A minibinder for a bacterial BrnT family toxin

The starting design was a 93-residue minibinder that met its target, a bacterial BrnT family toxin, mainly through its third strand and second helix. All structures described here were computed models, and the outcomes were predictions drawn from them, not measurements.

Target: MDVLFLYRDQTFIWDGLKAVENRAKHGIRFETACEAFFDDYSMYVDATVDDERRTAVIGLSKSKKLLYVVHVERDEDQVRIVSARLATKQETKAYEDG

Starting design: GAVMITIDKYGVDLKEVMKGQLEEIGEILDKGEPAKVLVVVKSSINEDIYKDISFRVTDILFERFPGKNITFYFISELDNFDPDEKFESLKNN

This is the structural model for those sequences.
Amino acid sequence: MDVLFLYRDQTFIWDGLKAVENRAKHGIRFETACEAFFDDYSMYVDATVDDERRTAVIGLSKSKKLLYVVHVERDEDQVRIVSARLATKQETKAYEDG
Amino acid sequence: GAVMITIDKYGVDLKEVMKGQLEEIGEILDKGEPAKVLVVVKSSINEDIYKDISFRVTDILFERFPGKNITFYFISELDNFDPDEKFESLKNN
């Protein structure tokens, strides 16, 4: 079950089951995770697992929680969200030092 | 097959609002076809409520049609587009 969610002129896509599981595990809705992509101070890091290339954005939500959002960029400016969680202490330090 | 759902009020029972569309989606899936669902959220609904509606509609569809082939599109009237034109585009995909 795929969800396409338009937010601030950016199309985000995700698997509906993954979104439910991610909220249960990490307490973060993928709709909230989209906000991190619009943080002017966001940083991007490699999050590749095995042979599948992935990127993570580290950025603030509107409620000022620092998020770590794993995603894959798709054709035609689509962003597939894979997972979202709060940033770790080390990730927060990297964000603050950048 | 394609179904369009328009949500123009906050605080309503979304299952009841979507009742007819849920039946229509079921009929498409019973034919063995993938269902494409366009959810249009009216401009009177702010950004935070738009996100909540996306979450709640996803939850409703997952509960009703677990494991079924559904793709659904959440768009806001704030995106300055013609819903009928978008819907016709989805029918042809």

The binder's strand paired with the target's first strand, with backbone hydrogen bonds running from I70, F72 and F74 to target D2, L4 and L6. On the binder's helix, Y50, S54, F55, L61 and F62 rested against the target, while E47, D48, K51 and D52 formed salt bridges. Binder D79, in a loop, lay against target L6.

The first variant changed D to F at position 79, and following this substitution the binder was predicted to bind more tightly. The aspartate had touched only target L6, whereas the ring also reached Y7 and R8. This broader packing apparently outweighed the loss of binder L61's contact with target M1 and binder I70's hydrogen bond to target D2. This became the working design.

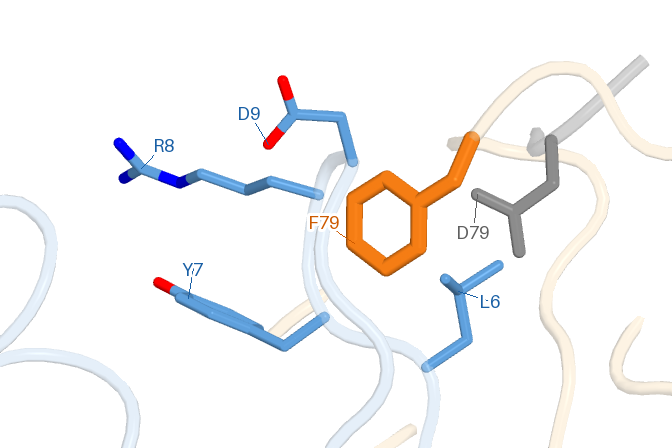
D to F at position 79, with the old side chain gray, the new one orange, and target L6, Y7, R8 and D9 blue. These views use one predicted model apiece and draw its polar contacts as dashes; the text counts only contacts that most of the models share.

With F to R at position 79, predicted binding got much worse, and the phenylalanine stayed. The complex could not be modelled reliably, but arginine plausibly gave up the ring's packing on target L6, Y7 and R8 and brought a like charge near R8.

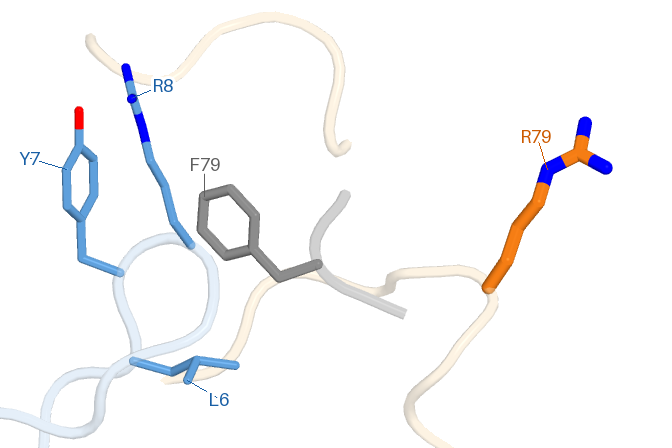
F to R at position 79, laid onto the earlier design's pose beside target L6, Y7 and R8.

Under Y to F at position 50 and T to Y at position 71, predicted affinity fell sharply. Binder Y50 had packed against target F5 and L6 and hydrogen-bonded to the L6 backbone, while binder T71 only grazed target D2 and L4. Losing the Y50 hydroxyl may have mattered, but with paired changes and no dependable structure, the cause remained open. Neither was kept.

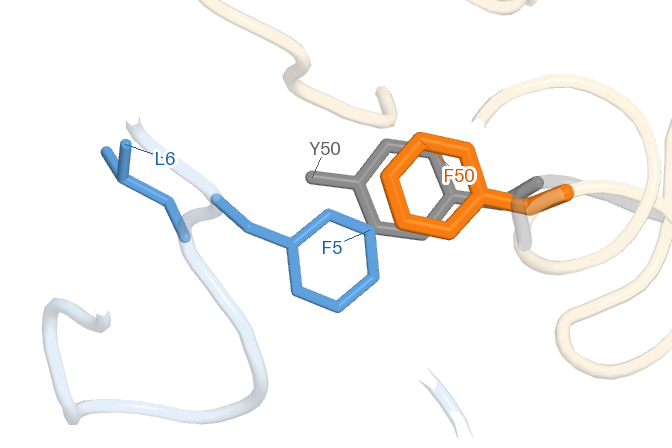
Y to F at position 50, beside target F5 and L6.

The variant with Y to W at position 50 was predicted to bind less tightly than the working design and was dropped. Its placement was uncertain. The larger indole may have fitted poorly against target F5 and L6, or been unable to reproduce tyrosine's hydrogen bond.

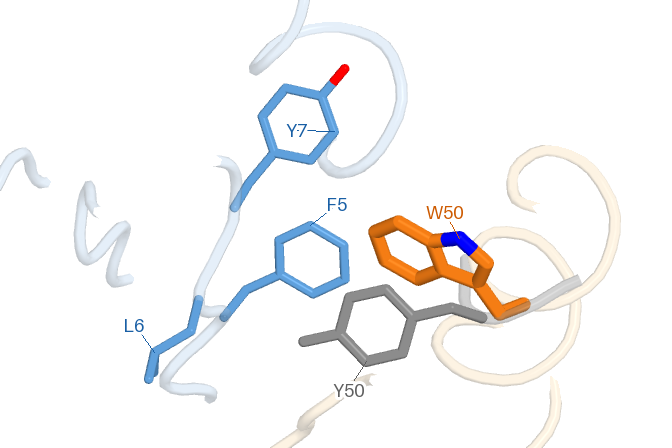
Y to W at position 50, beside target F5, L6 and Y7.

Upon changing Y to F at position 50 and D to P at position 52, the complex was predicted to form far less readily, and both were discarded. No clear binding arrangement emerged. The pair removed the hydroxyl that bonded to target L6 and the charge that paired with target R29, and proline may also have distorted the helix.

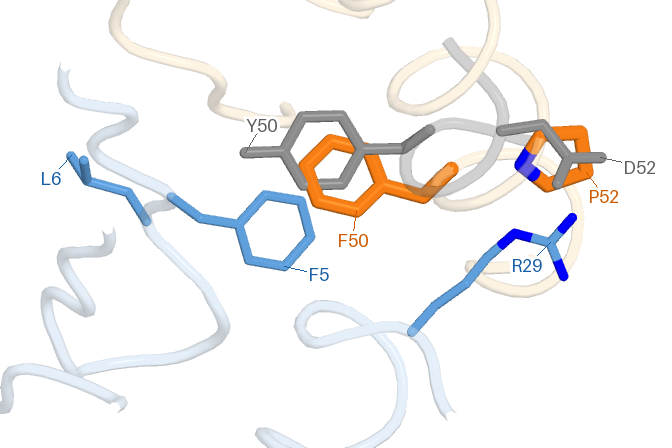
Y to F at position 50 and D to P at position 52, with target F5, L6 and R29.

Following Y to V at position 50 and I to H at position 70, the binder was expected to bind far less tightly. It could not be placed with confidence and was set aside. Valine lacks the ring and hydroxyl that had engaged target F5 and L6. Binder I70 had only brushed target M1 and D2, though its replacement could also have contributed.

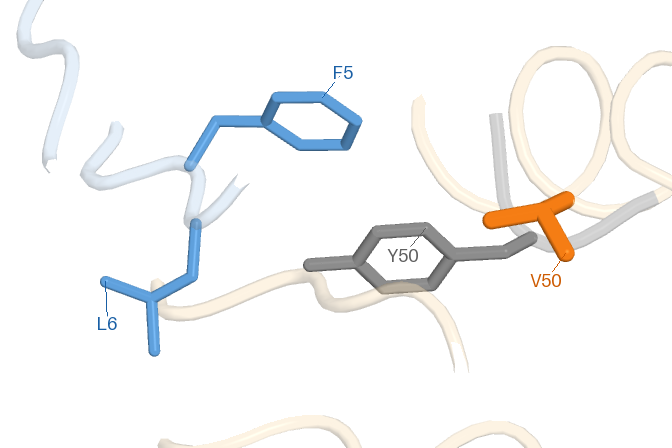
Y to V at position 50, beside target F5 and L6.

With Y to L at position 50 alone, predicted binding got much worse, so tyrosine remained. The model gave no trustworthy contacts, but the result suggested that hydrophobicity was not enough beside target F5 and L6, and that the ring, its hydrogen bond or both mattered.

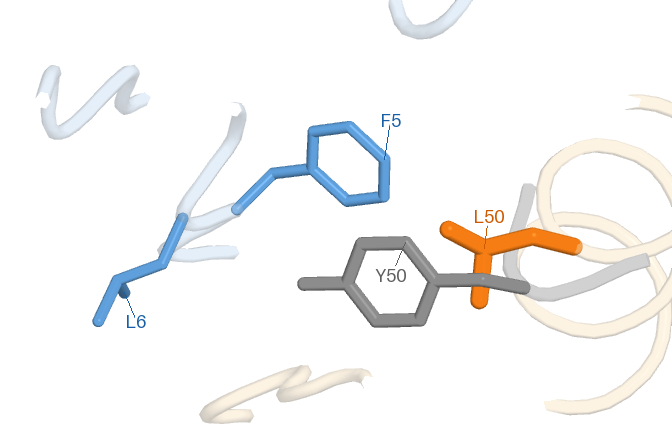
Y to L at position 50, beside target F5 and L6.

Under F to A at position 72, predicted affinity rose greatly. Alanine gave up the ring's contacts with target M1 and V3 but kept the backbone hydrogen bonds to D2 and L4. Binder T58 now touched target M1, and binder K51 gained a hydrogen bond to target Y7 and packing against target E35. Removing bulk from the strand may have let the helix settle closer. The substitution was carried forward.

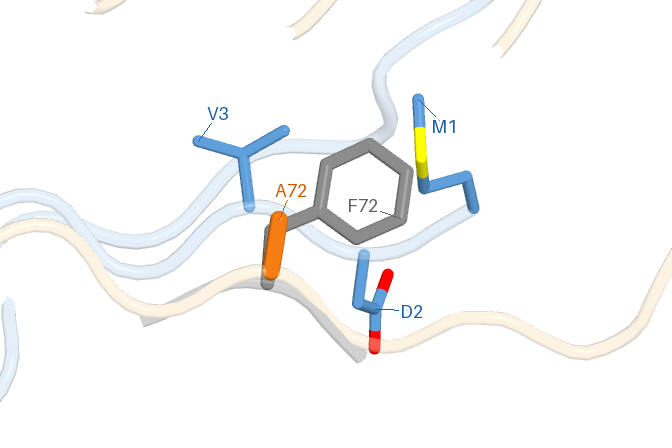
F to A at position 72, beside target M1, D2 and V3.

The variant reverting F to D at position 79 was predicted to bind less tightly than the working design. Contact with target Y7 and R8 disappeared, leaving L6, and binder S54 lost its hold on target E31. The ring thus seemed useful in this background too, and it was retained.

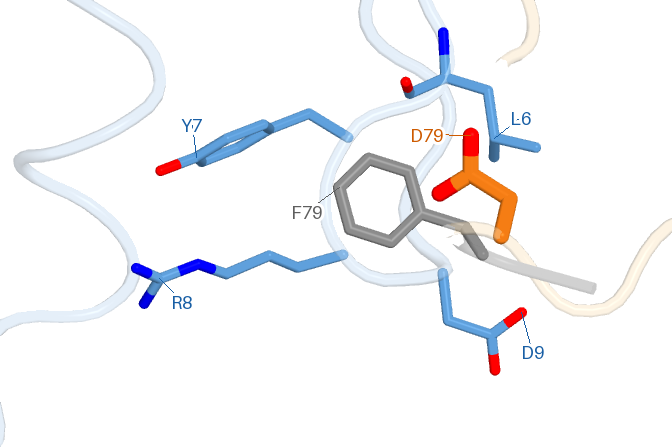
F to D at position 79, beside target L6, Y7, R8 and D9.

Upon changing F to L at position 62, the complex was predicted to form more readily. Phenylalanine had touched target M1, G16, L17 and V20. Leucine kept only M1 and G16, but binder T58 now also reached target G16, hinting that a smaller side chain seated the helix better. Leucine joined the working design.

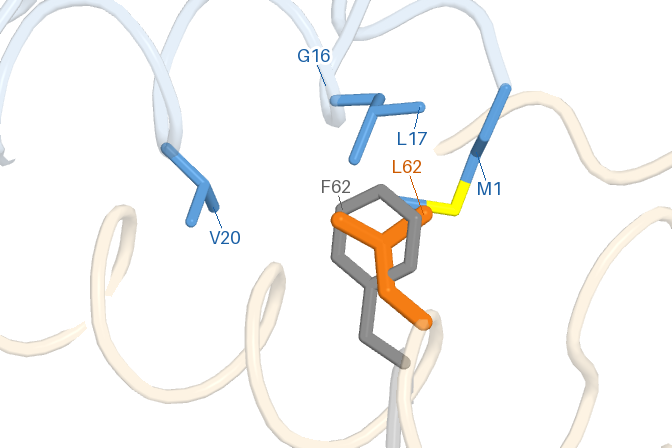
F to L at position 62, beside target M1, G16, L17 and V20.

With D to E at position 59, predicted binding stayed about where it was. Either acid only skimmed target V20, and a new contact between binder F55 and target E31 brought no clear benefit. The working design was unchanged.

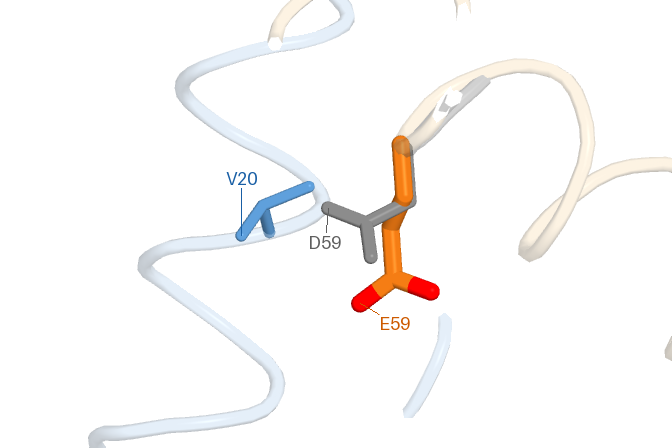
D to E at position 59, beside target V20.

Under S to A at position 54, predicted affinity held roughly steady. Alanine still lay against target F5 and E31 but lost the hydrogen bond to E31. That bond was perhaps dispensable, or offset by a new salt bridge from binder E47 to target R8. Serine stayed.

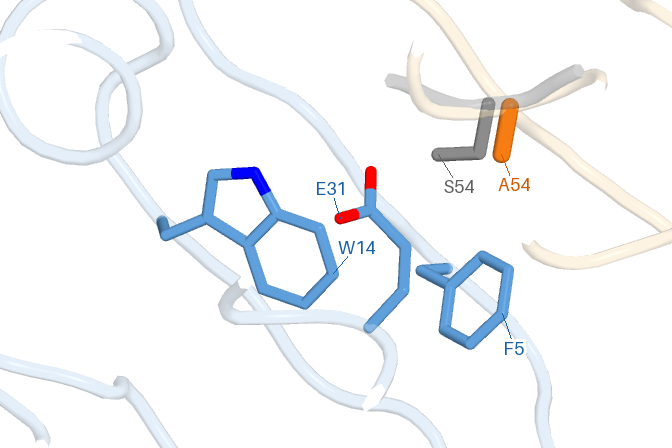
S to A at position 54, beside target F5, W14 and E31.

The variant with F to D at position 55 and T to S at position 71 was predicted to bind about as tightly as the working design. Aspartate traded contact with target V20 for a salt bridge to R23, while sitting near the like charge of target E31, effects that may have cancelled. Serine scarcely reached target D2. Neither was adopted.

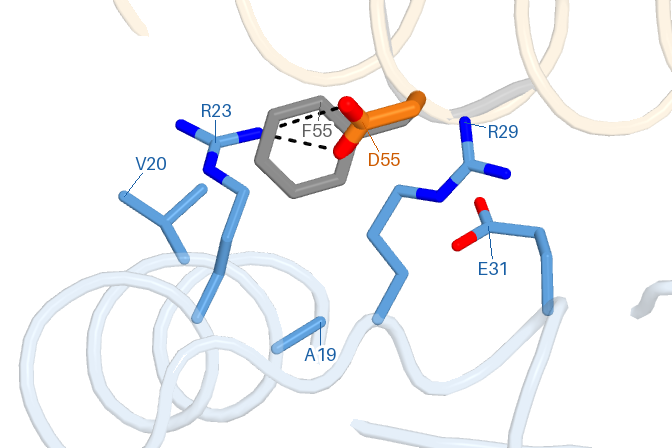
F to D at position 55, beside target A19, V20, R23, R29 and E31.

Upon changing T to H at position 71, the complex was predicted to form about as readily. Histidine packed against target D2 and hydrogen-bonded to it, where threonine had hardly touched, but binder L62 lost contact with target G16. With no evident net gain, threonine remained.

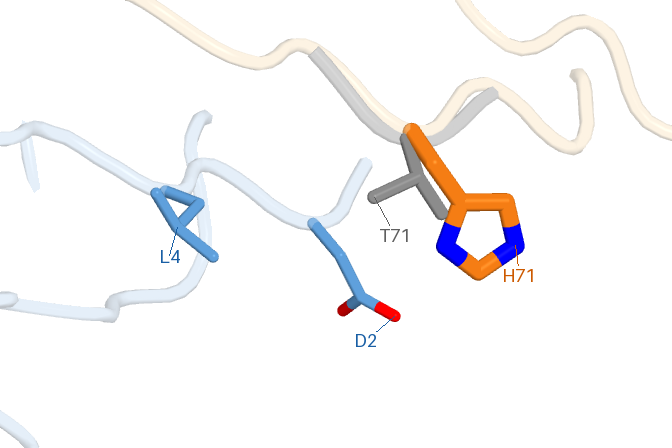
T to H at position 71, beside target D2 and L4.

Following F to L at position 74, the binder was expected to bind about as tightly. Leucine lost contact with target V3 but kept F5 and the backbone bonds to L4 and L6, suggesting that a ring was not essential here. It was not carried forward.

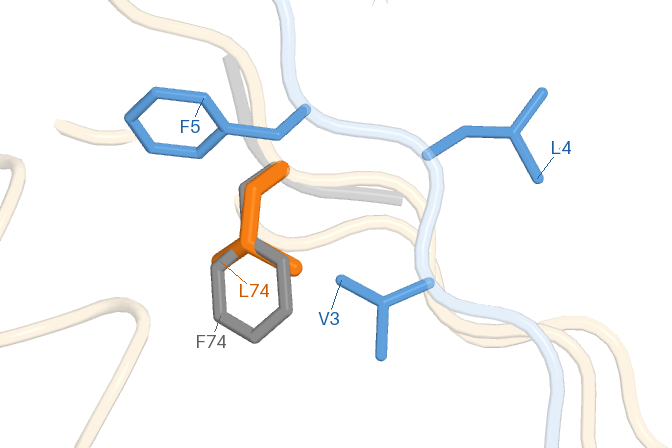
F to L at position 74, beside target V3, L4 and F5.

With D to E at position 59 and F to V at position 81, predicted binding got better, and both were kept. In the loop, valine rested on target L6, where phenylalanine had made no lasting contact. Glutamate again only skimmed target V20. Since it had been neutral alone, valine was the likelier source of the gain, though it was never tried separately.

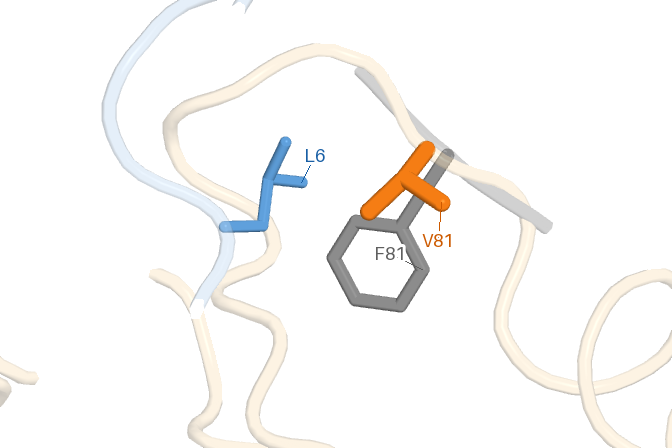
F to V at position 81, beside target L6.

Under A to G at position 72, predicted affinity held about steady. The backbone bonds to target D2 and L4 persisted, while binder T58 lost contact with target M1. Smallness seemed to matter more than the methyl group, and alanine stayed.

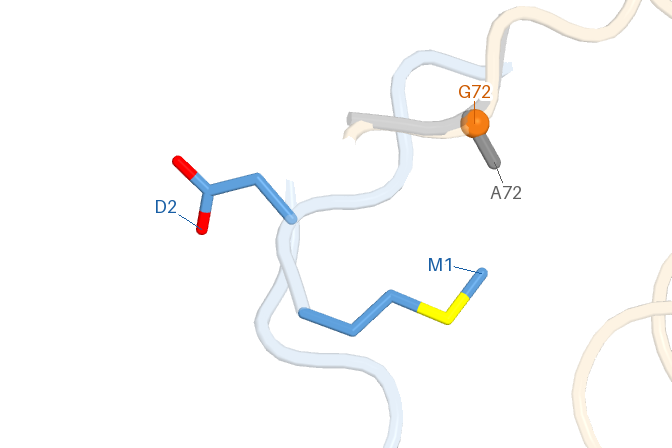
A to G at position 72, beside target M1 and D2.

The best design overall carried E59, L62, A72, F79 and V81. It was predicted to bind far better than the start, with a confidently modelled interface.

Final design: GAVMITIDKYGVDLKEVMKGQLEEIGEILDKGEPAKVLVVVKSSINEDIYKDISFRVTEILLERFPGKNITAYFISELFNVDPDEKFESLKNN

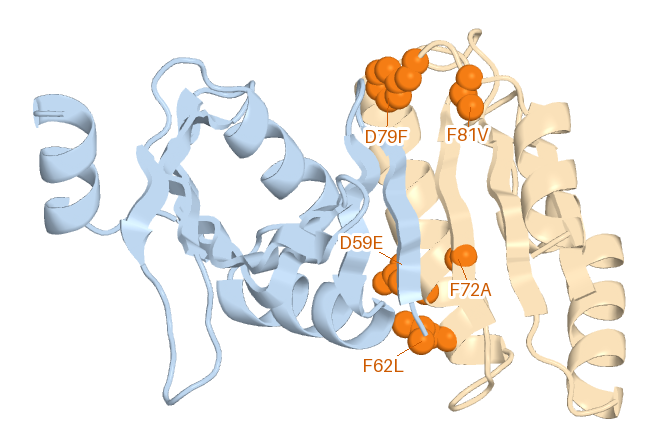
The final complex, with the target pale blue, the binder pale orange, and side chains that differ from the start as orange spheres.

The predictions favored a binder strand paired with the backbone of target D2, L4 and L6, with a small residue at position 72 and a hydrophobic one, F or L, at 74. On the binder's helix they favored tyrosine at 50 and leucine over phenylalanine at 62. In its loop they favored phenylalanine at 79 and probably valine at 81, both against target L6. Salt bridges to target R29, E35 and K62 persisted but were never tested in isolation, and binder positions 54, 55, 59 and 71 tolerated some change. The choices to avoid, by these predictions, were replacing binder Y50, putting a charge at 79, and crowding position 72 with a bulky ring.